# An antibody Fv against a bacterial PC4 domain protein

Let's begin with the surface our antibody covers: a stretch of strand where isoleucines sit among acidic residues, and neighbouring loops that offer an aspartate, a proline and a tyrosine. It belongs to a bacterial protein containing a transcriptional coactivator p15 (PC4) C-terminal domain.

Here is the target: MAQLNFNIEDICGTLSENKDGWRKELTYISWNNRAAKFDLRSWDPDYQAMTKGITLTKDELIKLKEILNEMDFDKY

And here is the starting Fv: VH: QVQLVQSGAEVKKPGSSVKVSCKASGGKGKVYSISWVRQAPGQGLEYLGYILMYRGFARYNQKFKGRVTITADKSTSTAYMELSSLRSEDTAVYYCARQERVTLVGPSLPYWGQGTMVTVSS VL: DVVMTQSPLSLPVTLGQPASISCRSSQSVLYNNGENLLYWFQQRPGQSPRRLIYKASNRDSGVPDRFSGSGSGTDFTLKISRVEAEDVGVYYCMQALERLPTFGQGTKLEIK

Co-folded model of the target and the binder:
């Protein structure tokens, strides 16, 4: 990718933080001036660096919520 | 209507510290930064640093590293700038300014507080 | 750090006449997306700075159309087509290509 541009419009929640201050976060983010979508990835404390991540539509996020609500985490 | 309201003027002696507050209101969302800029009498604008309000992460102008501390209270939407070991040349108006989003580049500073005069005299 | 140099530093102007302020950066402020991260501010006597122009040429809301910005890369200009009494003050350029912005020295505009 020759150029990366983003605008984080909201930080919806933080799933975890490591000892170096990187946070795995659900964000609402616009990539390269495109319409914002939901995104899961880890960010450094100053939002200059990131891991690879996954982009989710609103409908996918709603479906993920339904799946998680039906899970029994004690089975794993 | 974004508003930034700063604490009142201060008169300080050399060697002491000052802490200026900046209360933000009227913006949308939690993702914004507060920058601090100062202006000595008759002089230009000098950028001090910023804080990411959501994370509490601050970045400083190297010139002021060690003397400036920028902090945030998310519950009151208030940023603080503390300058220690004050000297007469720290006499200035201190401004806060707000940037609405997080990007890879620096802030463009669309919203400014009213300024806080800090006078350092013996 | 990117050094911003303004000229002139003092600009006496007759009411109704044009004014032009130059800003030069020590490095290009053209970002990879084609935007020039160059901003102009006005500071009226006794007031906080006010952003006039963003990304080199775009007027902020409420800024009169007699103000215009132009330029690219390292050379930028703020123009006032017809100076009015309320335009008295100091004008600053600022780059925000870097995470910590830097300002020019300021240009004091006065009515002569």
């Amino acid at each position: 990718m020759a150029q990366l541009n983003f605008n984080i419009e909201d930080i919806c929640g933080t799933l975890s933080e490591n000892k170096d201050g990187w946070r795995k976060e659900l964000t609402y983010i616009s990539w390269n001036n495109r319409a914002a979508k939901f995104d899961l990835r880890s960010w450094d404390p100053d939002y200059q660096a990131m891991t690879k991540g996954i982009t989710l539509t609103k409908d996918e996020l709603i479906k993920l919520k339904e799946i998680l609500n039906e899970m029994d985490f004690d089975k794993y | 209507q974004v508003q930034l309201v700063q604490s009142g003027a201060e008169v300080k002696k050399p060697g002491s510290s000052v802490k200026v507050s900046c209360k933000a209101s009227g913006g949308k969302g939690k993702v914004y930064s507060i920058s601090w800029v100062r202006q000595a009498p008759g002089q230009g604008l000098e950028y001090l640093g910023y804080i990411l309000m959501y994370r509490g992460f601050a970045r400083y102008n190297q010139k002021f590293k060690g003397r400036v501390t920028i902090t945030a209270d998310k519950s009151t939407s208030t940023a603080y700038m503390e300058l220690s070991s004050l000297r007469s040349e720290d006499t200035a108006v201190y401004y806060c300014a707000r940037q609405e989003r997080v990007t890879l580049v620096g802030p463009s500073l669309p919203y400014w507080g009213q300024g806080t005069m800090v006078t350092v005299s013996s | 750090d990117v050094v911003m140099t303004q000229s002139p530093l003092s600009l006496p102007v007759t009411l109704g006449q044009p004014a032009s302020i130059s800003c030069r950066s020590s490095q290009s402020v053209l970002y990879n997306n084609g935007e020039n991260l160059l901003y102009w501010f006005q500071q009226r006597p006794g007031q906080s700075p006010r952003r006039l122009i963003y990304k080199a040429s775009n007027r902020d809301s409420g800024v009169p159309d007699r103000f215009s910005g132009s330029g690219s890369g390292t050379d930028f200009t703020l123009k006032i087509s017809r100076v009015e009494a309320e335009d008295v003050g100091v004008y600053y350029c600022m780059q925000a290509l870097e995470r910590l912005p830097t300002f020019g020295q300021g240009t004091k505009l006065e009515i002569k």

Numbering runs sequentially along each chain, without an antibody scheme. Every structure and change in binding here is predicted by computer, with nothing measured at the bench. Each variant is built on the best design so far, which we call the reference, and compared with it.

## Light-chain R99S

Light-chain R99, in CDR-L3, forms a salt bridge with target D46, hydrogen-bonds to its backbone and rests against Q48. With serine here, the variant ranks lower. The serine finds no lasting contact, the pose shifts, and heavy-chain V102 loses its backbone hydrogen bond to target I8. The arginine probably helps hold the whole Fv in position.

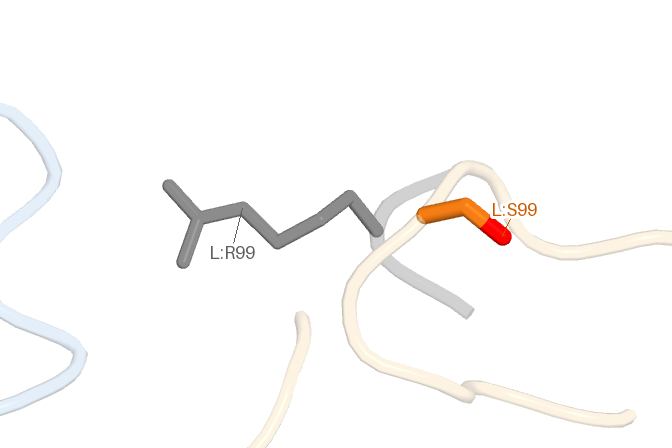
Light-chain R99S, old side chain gray and new orange, with the old binder laid onto the new pose and no target residue (blue in other close-ups) near enough to draw. Dashes in these pictures mark polar contacts in a single prediction; the text follows the consensus of the predictions, so the two can differ.

## Heavy-chain R55F + light-chain N32S

Heavy-chain R55, in CDR-H2, hydrogen-bonds to the backbone of target G21 and lies against P45, Y47 and the similarly charged R23. Light-chain N32, in CDR-L1, bonds through its backbone to target Q3. Changing them to phenylalanine and serine ranks far lower. No reliable pose emerges, so contacts cannot tell us how to divide the blame.

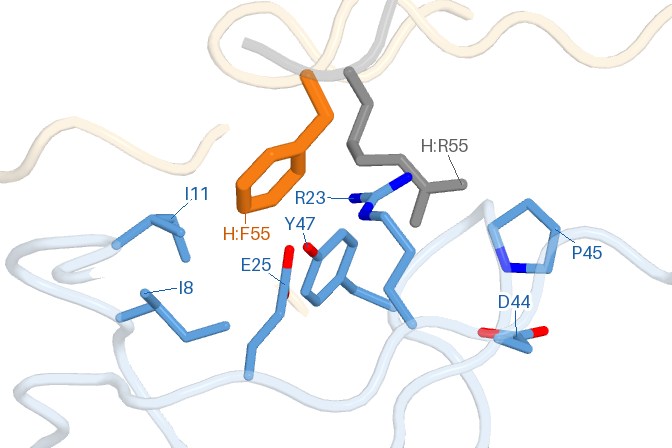
Heavy-chain R55F near target R23, P45 and Y47.

## Heavy-chain Y50H

Now take heavy-chain Y50 in CDR-H2, which hydrogen-bonds to target D46, and make it histidine. The result ranks lower. Histidine keeps no steady hold on the target, although heavy-chain K30 and R55 gain polar contacts. It is presumably too short to stand in for the tyrosine hydroxyl.

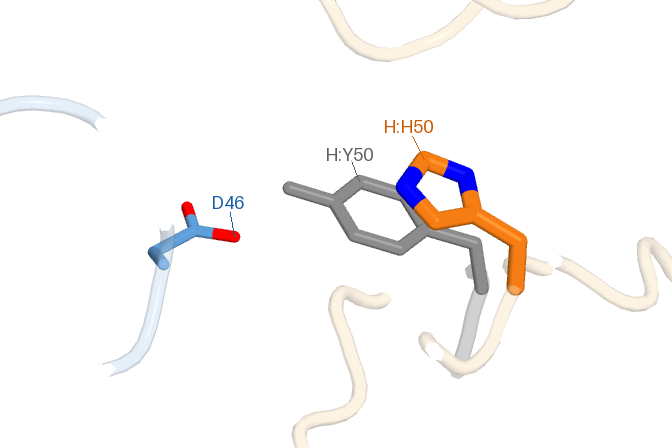
Heavy-chain Y50H beside target D46.

## Heavy-chain R55L

Leucine at heavy-chain 55 removes both the positive charge beside target R23 and the hydrogen-bond donor for G21. On balance it ranks lower, and its pose is uncertain. Arginine's polar contacts may be worth more than any repulsion costs.

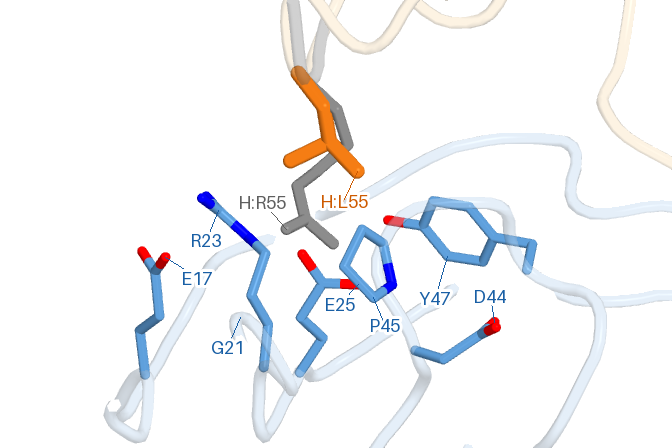
Heavy-chain R55L near target E17, G21, R23 and E25.

## Heavy-chain L104A

In CDR-H3, heavy-chain L104 leans on target F6 and Q48. Trimmed to alanine, the design ranks higher and becomes the reference. Alanine still touches F6, and new hydrogen bonds join heavy-chain R59 to target Q48, heavy-chain K30 to the I11 backbone, and light-chain R99 to the Y47 backbone. A smaller side chain may let the surrounding loops settle more closely.

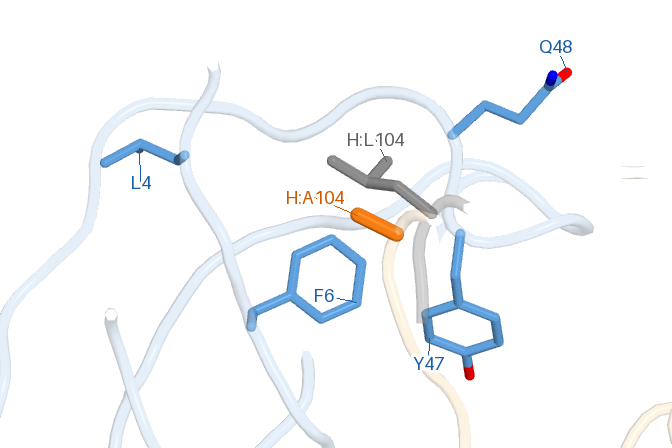
Heavy-chain L104A with target L4, F6, Y47 and Q48.

## Heavy-chain G29F + V102I

Heavy-chain G29, in CDR-H1, has no regular partner on the target. Heavy-chain V102, in CDR-H3, pairs backbone to backbone with target I8 and nestles against I8 and Y47. Enlarging them to phenylalanine and isoleucine ranks higher, and we carry both forward.

The new ring lies on target E9, while isoleucine keeps the valine's contacts. Added nonpolar packing plausibly outweighs the losses, which include a salt bridge from heavy-chain R101 to E9. We cannot credit either mutation alone.

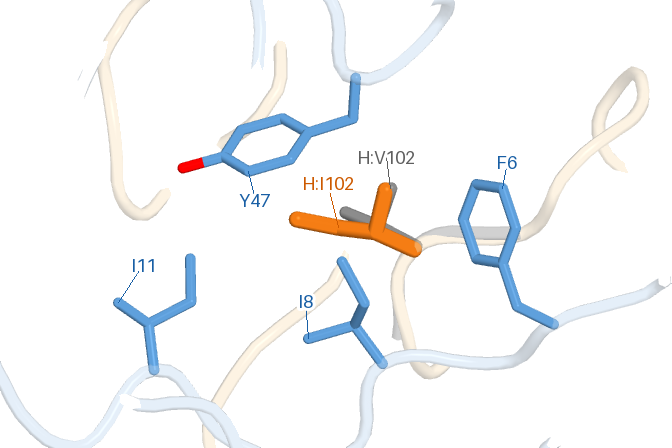
Heavy-chain V102I with target F6, I8, I11 and Y47.

## Heavy-chain Y50W

Heavy-chain Y50 now presses against target D46 as well as bonding to it. What does tryptophan do? It ranks lower. The larger ring only grazes D46, and heavy-chain A104 loses a backbone hydrogen bond to target F6. Together with the histidine result, this suggests that the site suits a precisely placed hydroxyl.

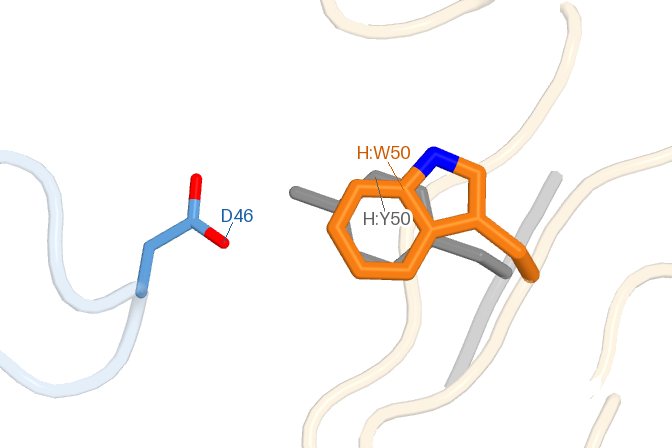
Heavy-chain Y50W beside target D46.

## Heavy-chain T103Y

Heavy-chain T103, in CDR-H3, just brushes target F6 and N7. Tyrosine leaves the ranking about level, so threonine stays. The ring does settle against N7, while heavy-chain R101 trades packing on target I8 for polar bonds to N7 and E9. Gains and losses may simply cancel.

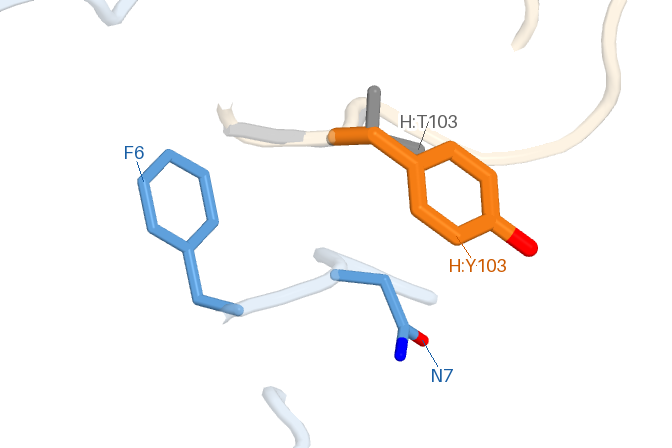
Heavy-chain T103Y with target F6 and N7.

## Heavy-chain F57I + light-chain R99T

Heavy-chain F57, in CDR-H2, covers target P45 and D46. Light-chain R99 pairs with the charge of D46 and bonds to the backbone there and at Y47. With isoleucine and threonine in their places, the variant ranks far lower.

Both new side chains hardly reach the target, and heavy-chain Y50 and R59 lose hydrogen bonds to D46 and Q48. The grip on this loop appears to loosen as a unit. That agrees with light-chain R99S, though the share due to F57I is unknown.

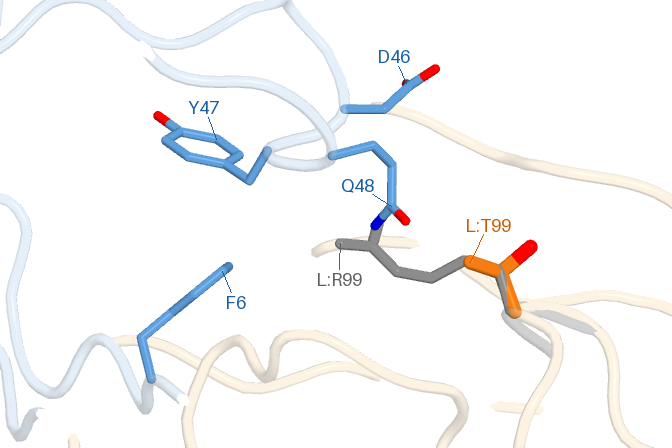
Light-chain R99T with target F6, D46, Y47 and Q48.

## Light-chain Y31F

Light-chain Y31, in CDR-L1, sits against target N5, and phenylalanine removes only its hydroxyl. This ranks higher and gives us a new reference. The ring now touches Q3 as well as N5, and the backbone of heavy-chain A104 gains a hydrogen bond to Q3. Perhaps the target's N-terminal segment fits more snugly without a hydroxyl to accommodate.

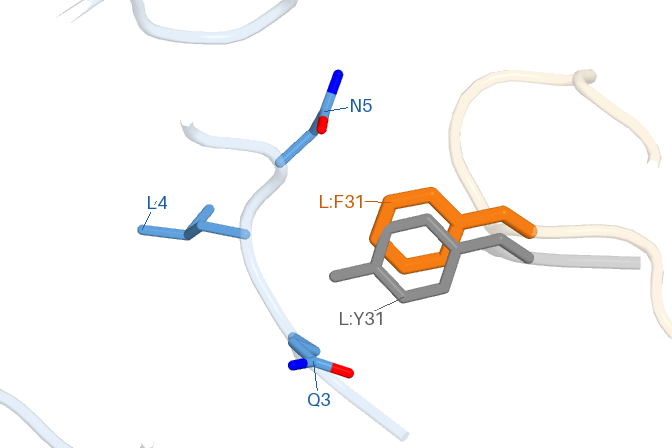
Light-chain Y31F with target Q3, L4 and N5.

## Heavy-chain Y54E + R55L

Back in CDR-H2, heavy-chain Y54 rests on target I11, and R55 by now has a salt bridge to target E17 alongside its bond to G21. The glutamate and leucine pair ranks lower. Both touch I11, and leucine also meets R23 and Y47, but the arginine's polar links are gone. That loss probably contributes, as may a charge placed against nonpolar I11.

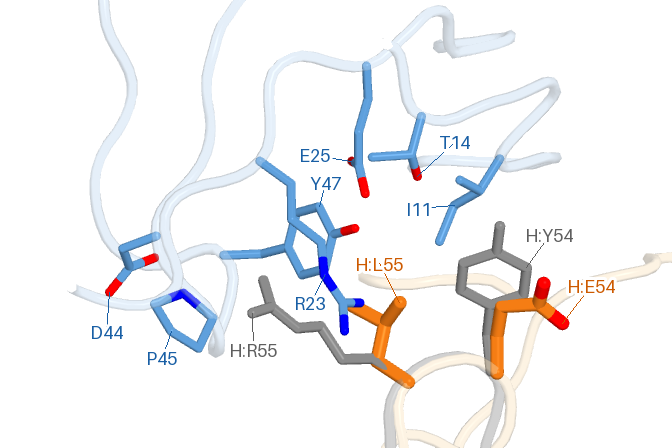
Heavy-chain Y54E + R55L near target I11, R23 and Y47.

## Heavy-chain Y54L

Here heavy-chain Y54 changes alone, offering target I11 a leucine instead of a ring. The design ranks lower. Leucine still contacts I11, so the contacts leave this unexplained; the broad aromatic face may just fit better.

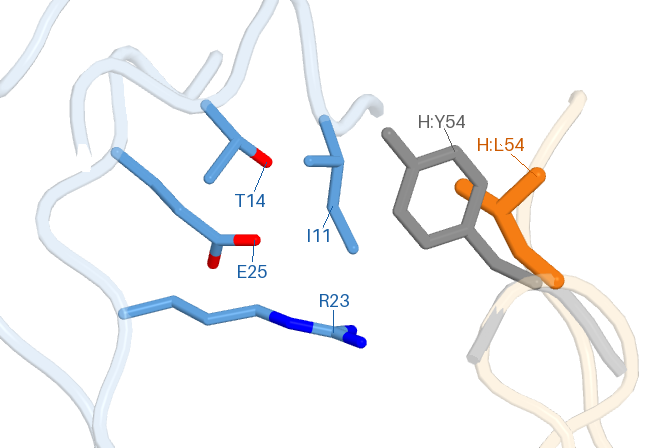
Heavy-chain Y54L with target I11, T14, R23 and E25.

## Light-chain N33Q

Light-chain N33, in CDR-L1, touches target N5, and glutamine lengthens it by one carbon. The ranking is essentially unchanged, and we keep the reference. Glutamine makes no consistent contact, which suggests that this touch on N5 matters little.

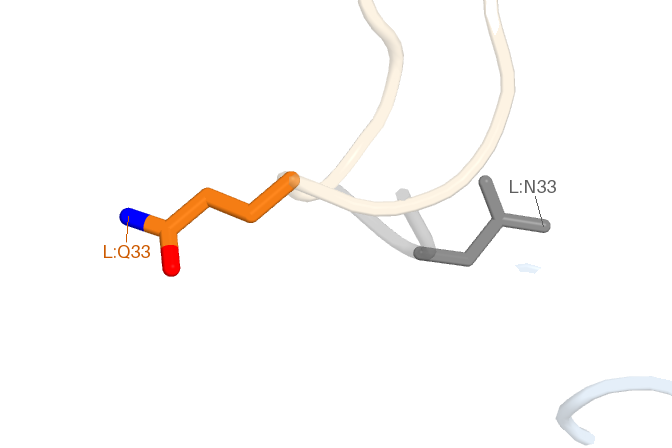
Light-chain N33Q, with the old binder laid onto the new pose and no target residue near enough to draw.

## Heavy-chain R55N + I102D

Asparagine shortens heavy-chain R55, which reaches target E17 and G21. Aspartate replaces heavy-chain I102, which lies against target I8 and Y47. This combination ranks far lower, with no trustworthy pose to inspect. Burying a charge in a nonpolar patch is likely costly, as is losing the arginine, but we cannot separate the two.

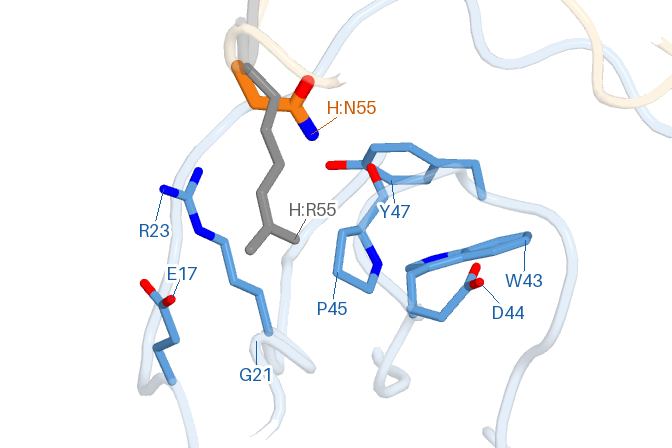
Heavy-chain R55N laid onto the earlier design's pose, near target E17, G21, R23 and P45.

## Heavy-chain R55K

Suppose we keep the charge of heavy-chain R55, the partner of target E17 and G21, and use lysine. It ranks lower. Lysine turns to target E25 for a salt bridge and T14 for a hydrogen bond, still close to R23. Charge alone seems insufficient: arginine's longer, forked side chain can engage E17 and G21 together.

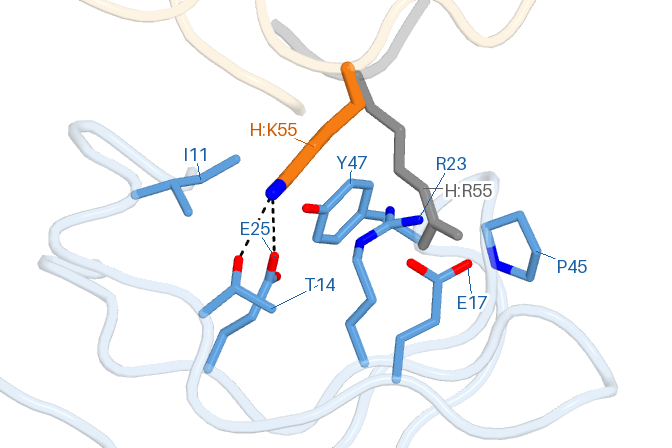
Heavy-chain R55K near target T14, E17, R23 and E25.

## What the target wants from a binder

The best design carries heavy-chain G29F + V102I + L104A and light-chain Y31F. It ranks far higher than the start, and its interface is predicted with confidence.

Here is its sequence: VH: QVQLVQSGAEVKKPGSSVKVSCKASGGKFKVYSISWVRQAPGQGLEYLGYILMYRGFARYNQKFKGRVTITADKSTSTAYMELSSLRSEDTAVYYCARQERITAVGPSLPYWGQGTMVTVSS VL: DVVMTQSPLSLPVTLGQPASISCRSSQSVLFNNGENLLYWFQQRPGQSPRRLIYKASNRDSGVPDRFSGSGSGTDFTLKISRVEAEDVGVYYCMQALERLPTFGQGTKLEIK

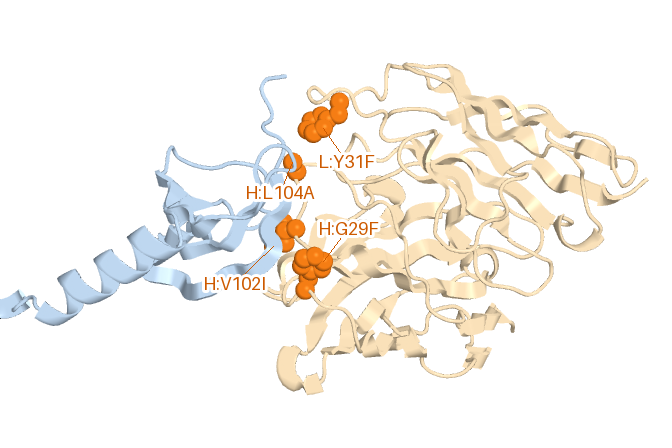
The whole final complex, target pale blue and binder pale orange, with side chains that differ from the start as orange spheres.

The predictions favor a polar network around target D46, built from heavy-chain Y50 and R59 and light-chain R99, with heavy-chain F57 alongside. They also favor arginine at heavy-chain 55, reaching target E17 and G21, and tyrosine at heavy-chain 54 over target I11.

Along the target's strand, they favor backbone pairing from CDR-H3, with a branched nonpolar residue at heavy-chain 102 and a small one at 104. Phenylalanine suits light-chain 31 and possibly heavy-chain 29, where it is tested only together with V102I. Heavy-chain 103 and light-chain 33 tolerate the changes tried.

For predicted binding, avoid replacing heavy-chain R55 or light-chain R99, swapping heavy-chain Y50 for histidine or tryptophan, and probably putting a charge at heavy-chain 102.